Fitting a helical minibinder to a nucleoside deaminase

This site on a nucleoside deaminase from Pontibacterium posed a mixed chemical problem. Its largely helical surface placed nonpolar side chains, which favor burial, beside arginines, a lysine and glutamates, which need water or a polar partner. A binder of 64 residues had to accommodate both.

Target sequence: MGRRCCSLAIEALRNHSYGIGAVLSDDHGDILVEGYNRVFEQHFRAAAHAEMELLDAFETQYPNYGDRSELTLVVSLEPCPMCFARILASGIGRVRYLAKDNDGGMAHRVRHLPAAWRNLASLGDYGAADVSRPLREFAAKLAEFALFEKRKRLIQQIRG

Starting binder: MNLEDLTDDEVIDARIEILEKANKSDDEKKRKILDYLGDAMDKFNKGDKEYIKIIKEMMEILSQ

The two are predicted to dock like this:
Amino acid sequence: MGRRCCSLAIEALRNHSYGIGAVLSDDHGDILVEGYNRVFEQHFRAAAHAEMELLDAFETQYPNYGDRSELTLVVSLEPCPMCFARILASGIGRVRYLAKDNDGGMAHRVRHLPAAWRNLASLGDYGAADVSRPLREFAAKLAEFALFEKRKRLIQQIRG
Amino acid sequence: MNLEDLTDDEVIDARIEILEKANKSDDEKKRKILDYLGDAMDKFNKGDKEYIKIIKEMMEILSQ
């Protein structure tokens, strides 16, 4: 799962976007859908994060999925507040991230959510993936790749 | 460095170093390295040892 997330992160980088990838797996370890960041792919889409693209694909391919609480979302970088809220609303039972995001990650900050969202969060399990230090560090470096340039592009797009 | 003797973790460490050097390179070299890195990662995930040759090629590109 973690190696596949890193391959997807590289695809996002090749498409000029943030180096972040994600997979959704069932209880048997089978990958149901995949996603990678597409924020700058061809044109600017602010919400085109790996997790958002993944969940859109999931809803399209599995519109009547049974028990979502048995699904695991594995992602190369800790989900931001937007993606974490989408994951909670989607009923996904587990999140496992390769690299922690100290500045932007929400999974380690659940206590700061509004009460209704904390209640949803209590139904699931969110934490770091059990992967080797080199793989965890590789994921972090992919997310950091050309980040200054991407941040400049983001500001330009939202402020004109 | 003898790339044939590397463990999986040491291969990942080599790719971390490649990514760090590429991040300091011009845009043309960045794009070339990202393409090679994608190919190497796909082969690595499949157990295809051809990824070793691709790692060597990336190191040569970054040494120029």

All structures and binding outcomes here were computed, not measured. In the starting model, the binder's first helix ran along the target from S132 to A146, while its second lay mainly against the stretch from R3 to R14. Each step mutated the running best, initially the starting binder. Mutated residues always belong to the binder, and the partners they touch belong to the target.

Step 1 was K30->Q + M41->F. K30 had rested on target F145, and M41 on target R3, S7, I10 and F138. The variant scored below the starting binder. Q30 kept its contact and F41 added target C6, but binder L19 lost target F138. The bulkier ring may have shifted the packing, although neither mutation was tested alone.

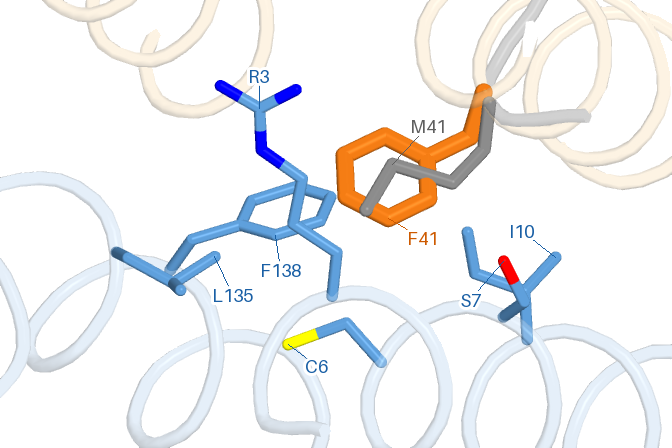
M41->F beside target C6, I10 and F138, with the old side chain gray, the new one orange and target residues blue. In every panel, a dashed line is a polar contact in that particular model; a bond that most other predictions lack is treated as absent in the text.

Step 2 was I16->L + E20->Q + L37->I. I16 had touched target P134, E137 and F138, E20 had formed a salt bridge with target K141, and L37 had met target I10. Binding was predicted to be far weaker. L16 traded P134 for K141, I37 added F138, and Q20 touched K141 without a charge to pair with it. Binder D13 also lost its bridge to target R133, so weaker charge pairing was a plausible cause.

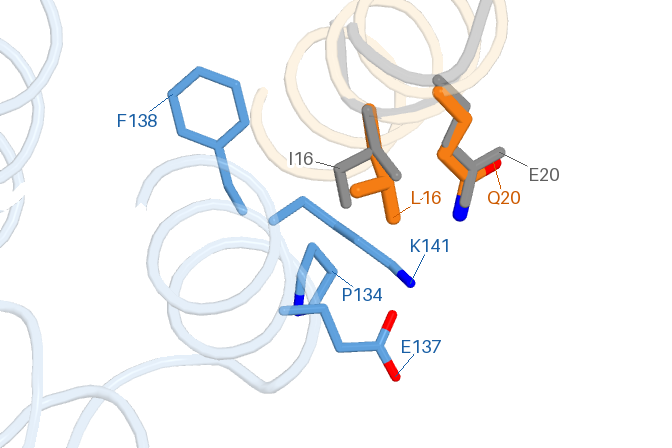
I16->L + E20->Q near target P134, E137, F138 and K141.

Step 3 was D9->L + N23->M + N45->A. The old residues had made hydrogen bonds to target S132, the backbone of A146, and S7, respectively. This design came out far behind in the prediction. It could not be placed reliably on the target, leaving no new contacts to interpret. Removing these polar groups together may have cost the binder its alignment.

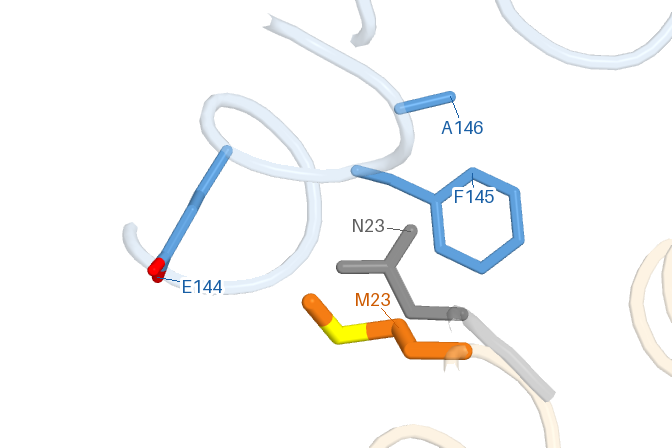
N23->M with target E144, F145 and A146.

Step 4 was I16->V + L34->A. I16 had lain against target P134, E137 and F138, and L34 against target L13 and F145. The pair was predicted to impair binding. V16 exchanged P134 for K141, while A34 reached only L13. Both side chains had shrunk, probably leaving less nonpolar surface buried.

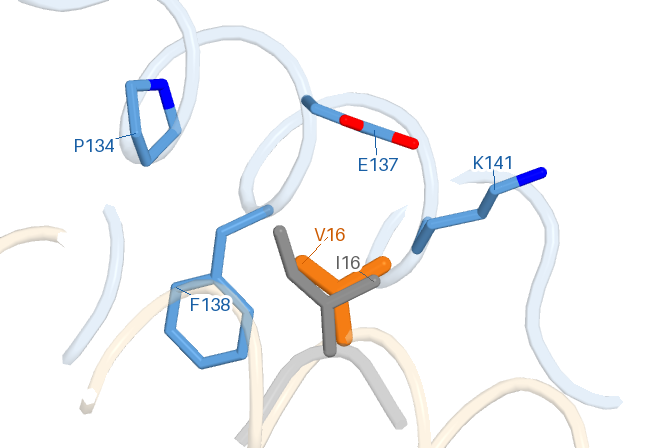
I16->V among target P134, E137, F138 and K141.

Step 5 was I16->T + K30->Q, replacing the isoleucine on target P134, E137 and F138 and the lysine on target F145. The variant was predicted to bind far more tightly and became the running best. T16 touched only target K141, Q30 stayed on F145, and binder M41 gained target C6. A small polar residue may have suited the charged neighborhood of position 16, and removing a lysine may have helped near a site rich in positive charge. The contacts did not settle which mattered.

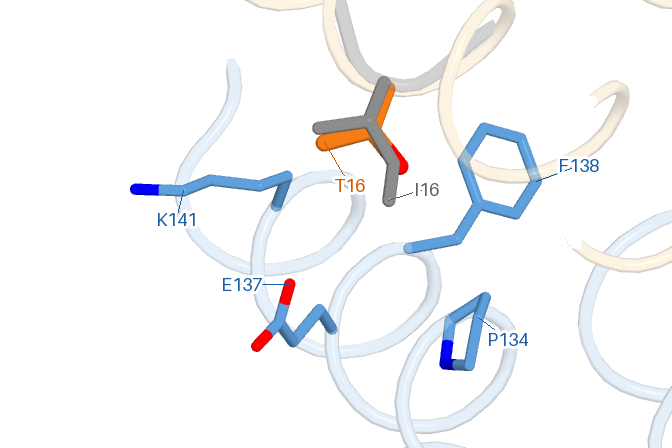
I16->T beside target P134, E137, F138 and K141.

Step 6 was E20->M + N23->D + M41->F. E20 had paired with target K141, N23 had touched target F145 and bonded to the A146 backbone, and M41 had covered target C6, S7, I10 and F138. The combination scored below the running best. D23 preserved the asparagine's contacts and F41 added target R3, but M20 merely leaned on K141. As in step 2, the missing salt bridge was a reasonable suspect.

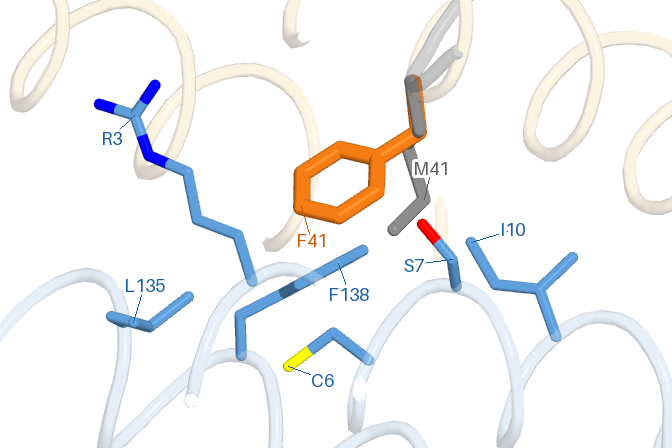
M41->F near target R3, C6, S7, I10 and F138.

Step 7 was A14->V + R15->L + M41->F. A14 had lacked a stable partner, R15 had lain on target F138, and M41 on target C6, S7, I10 and F138. This design came out ahead in the prediction, and all three mutations were carried forward. V14 still had no lasting contact, L15 kept F138, F41 added target R3, and binder D42 gained a hydrogen bond to target S7. Leucine plausibly suited the aromatic ring while removing another positive charge. Since F41 had also appeared in two losing designs, its own contribution remained uncertain.

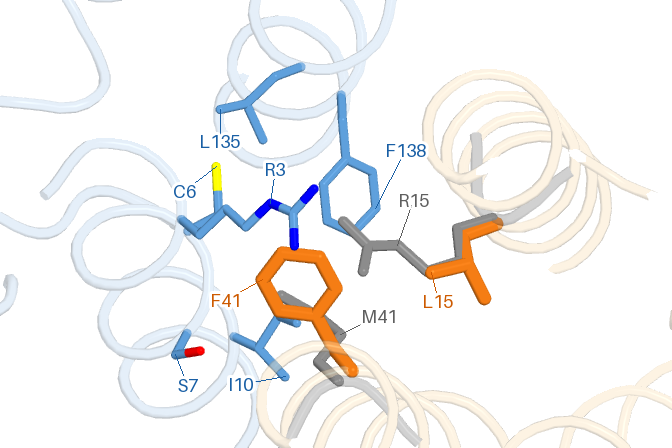
R15->L + M41->F with target R3, C6, I10 and F138.

Step 8 was R31->Q + G38->A + F44->L. R31 had grazed target H16, G38 had grazed target I10, and F44 had rested on target R3. The variant scored about level with the running best and was not kept. Q31 made a hydrogen bond to the target R14 backbone, A38 brushed I10 and R14, and L44 scarcely reached R3. Binder D8 and N45 made new contacts with R3, while L19 lost F138 and D42 lost S7. Gains and losses may have cancelled.

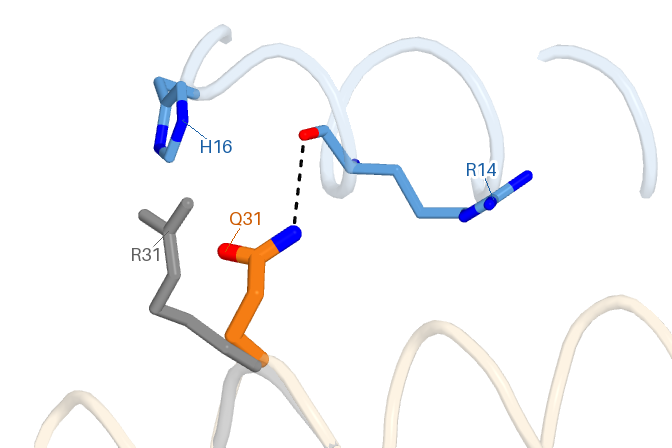
R31->Q beside target R14 and H16.

Step 9 was I12->E + L37->P. I12 had nestled against target P134, L135 and F138, and L37 against target I10 and F138. Together the mutations were predicted to be very harmful. E12 bridged to target R3 and bonded to the L135 backbone but left F138, and P37 only skimmed I10. Binder D9 and D35 lost their polar links to target S132 and R14. A charge on a nonpolar patch and a proline within a helix were both likely liabilities.

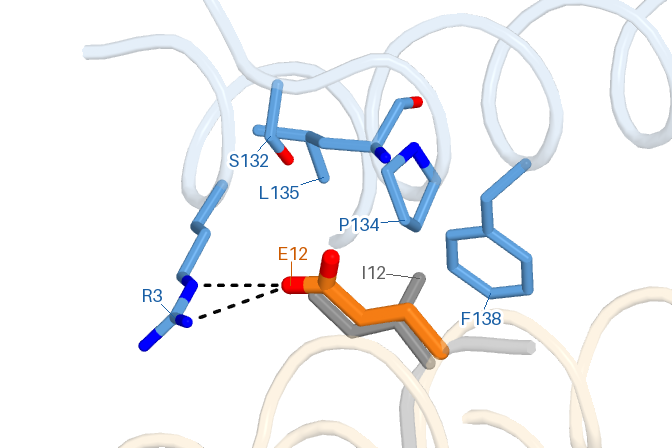
I12->E among target R3, P134, L135 and F138.

Step 10 was D9->H + D13->Y. Both aspartates had touched target P134, with D9 bonded to target S132 and D13 paired with target R133, close to the like-charged E137. Predicted binding hardly changed, and the running best stood. H9 lay against S132 and P134, and Y13 against P134. The lost polar links seemed replaceable, perhaps offset by relief of the repulsion from E137.

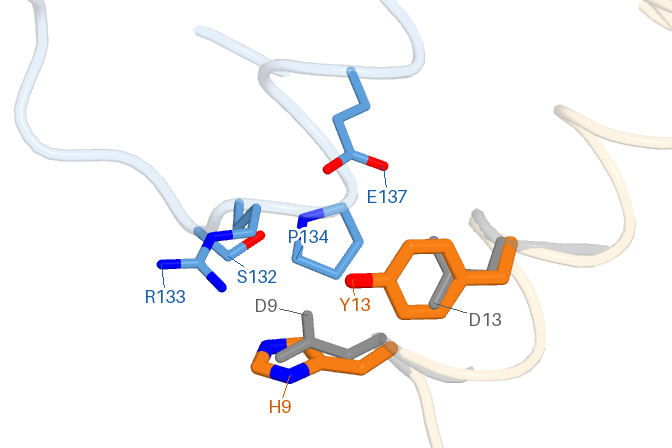
D9->H + D13->Y near target S132, R133, P134 and E137.

Step 11 was L15->F + G38->A + F44->L. L15 had contacted target F138, G38 had just reached target I10, and F44 had lain on target R3. The set was predicted to be harmless but brought no gain to keep. F15 retained F138, while A38 and L44 made the same glancing contacts as in step 8. Position 15 apparently accepted either nonpolar shape.

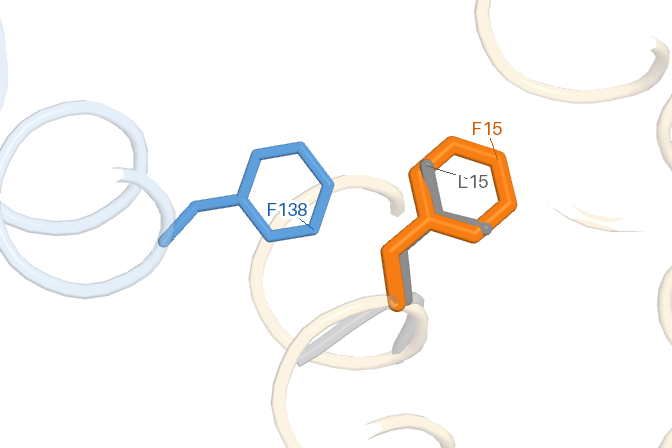
L15->F beside target F138.

Step 12 was D35->K + F44->L. D35 had formed a salt bridge with target R14, and F44 had touched target R3. The prediction was roughly a tie, leaving the running best in place. K35 lay along R14, L44 made slight contact with R3, and binder D8 gained packing there. That even a charge reversal was tolerated suggested that this bridge added little, perhaps because water screened it.

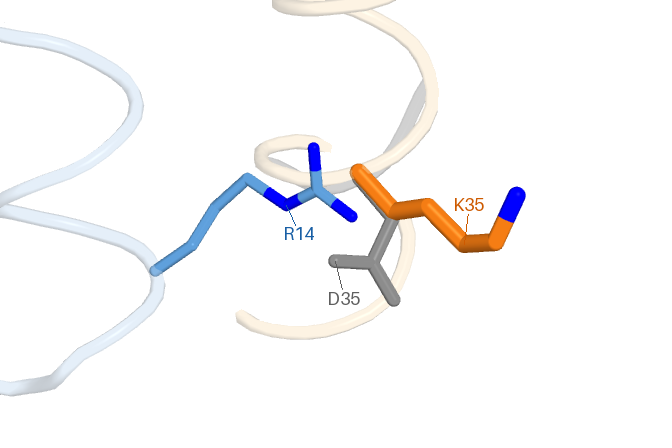
D35->K with target R14.

Step 13 was L15->F + D42->T. L15 had rested on target F138, and D42 had made a hydrogen bond to target S7. The variant scored about the same as the running best and was set aside. F15 again held F138, whereas T42 had no persistent partner, so the bond to S7 appeared dispensable.

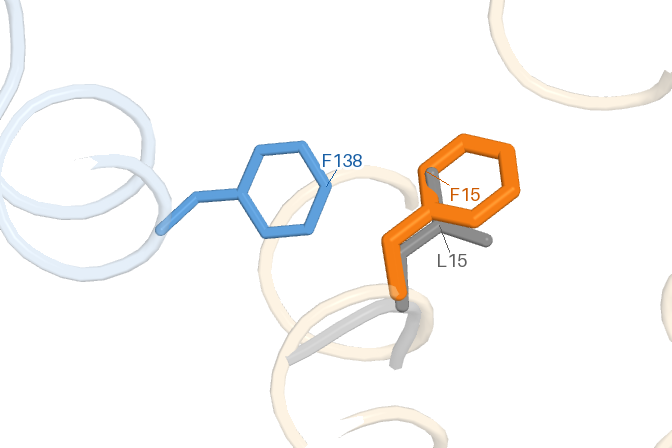
L15->F against target F138.

Step 14 was E10->Q + G38->A. Binder E10 had made no consistent contact, and G38 had lightly touched target I10. The pair was predicted to be neutral and was not retained. Q10 found no partner, A38 brushed target I10 and R14, and binder D42 lost its bond to target S7. Both positions probably engaged the target too little for such modest changes to matter.

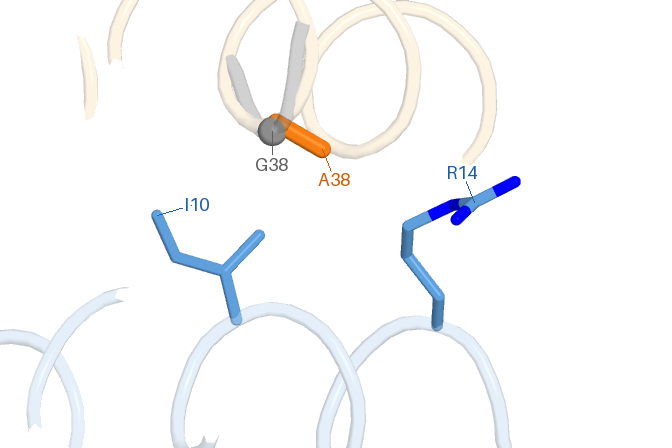
G38->A near target I10 and R14.

Step 15 was L19->D + N23->I. L19 had sat among target F138, K141, L142 and F145, while N23 had touched F145 and bonded to the target A146 backbone. The mutations were predicted to impair binding severely. Neither new residue kept a stable hold on the target. Aspartate was probably too costly to bury among nonpolar groups, and the isoleucine side chain could not supply the hydrogen bond.

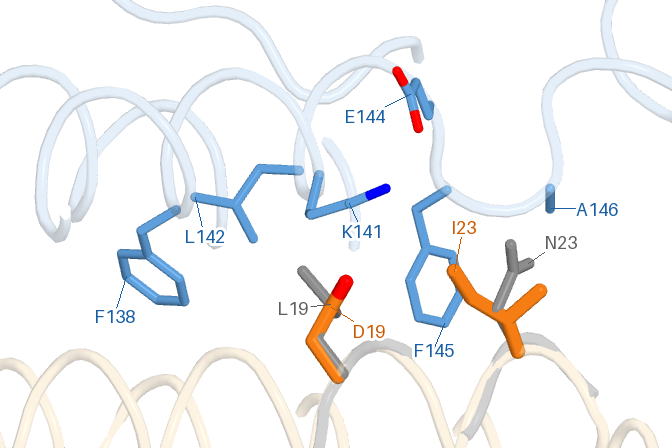
L19->D + N23->I with target F138, L142, F145 and A146.

Step 16 was L37->K + F41->E. Both old residues had covered target I10 and F138, with F41 also reaching target R3, C6 and S7. The design scored far below the running best. The new side chains kept those neighbors except R3, while binder L19 lost F138 and the contacts of D42 and N45 changed. The likely penalty was stripping water from charges on a nonpolar surface: similar contacts can conceal very different chemistry.

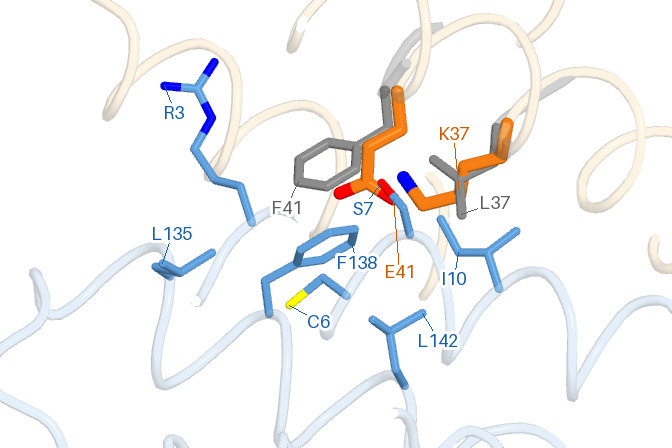
L37->K + F41->E among target C6, S7, I10 and F138.

Step 17 was D9->I + T16->W + L34->D. D9 had contacted target S132 and P134, T16 target K141, and L34 target L13 and F145. This variant was predicted to bind far more weakly. The binder adopted a different pose, with I9 on target L13 and R14, W16 on target R3, C6, I10, L135 and F138, and D34 on target P134. A bulky tryptophan or a charge in place of L34 may have made the original arrangement untenable.

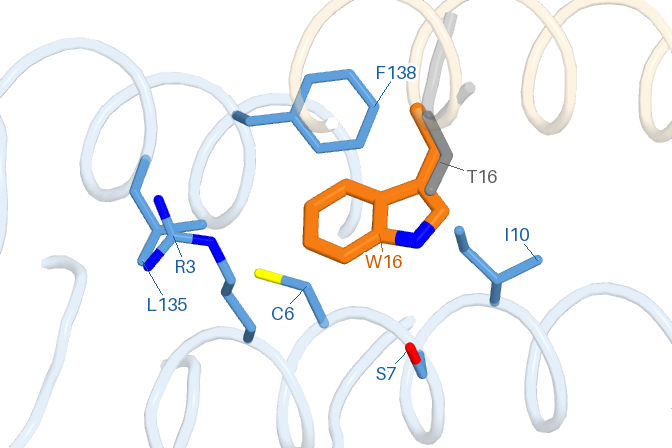
T16->W near target R3, C6, I10, L135 and F138, with the old binder laid onto the new pose.

The overall best was the design from step 7, carrying A14->V + R15->L + I16->T + K30->Q + M41->F. It scored far above the starting binder, and its interface was predicted with confidence.

Final binder: MNLEDLTDDEVIDVLTEILEKANKSDDEKQRKILDYLGDAFDKFNKGDKEYIKIIKEMMEILSQ

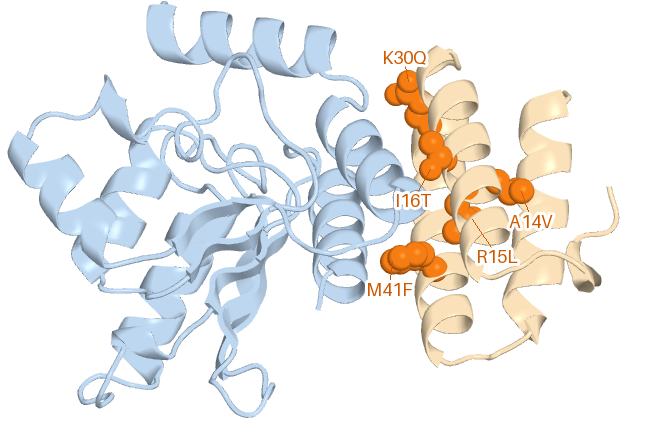
The final complex, with the target pale blue, the binder pale orange and side chains that differ from the start as orange spheres.

The predictions favored a nonpolar core built from binder I12, L15, L19, L34, L37 and F41, covering target F138 and the surrounding I10, L13, L135, L142 and F145. Position 15 accepted leucine or phenylalanine, and position 41 methionine or phenylalanine. Beside that core they favored a small polar threonine at 16 together with a neutral glutamine at 30, a glutamate at 20 to pair with target K141, and an asparagine at 23 to reach the target A146 backbone. Binder positions 10, 13, 31, 35, 38, 42 and 44 tolerated the substitutions tried. Because mutations always came in groups, these assignments remained inferences. The predictions argued most clearly against placing charges in the core, putting proline in a contact helix, and removing the hydrogen-bonding groups at 9, 23 and 45 all at once.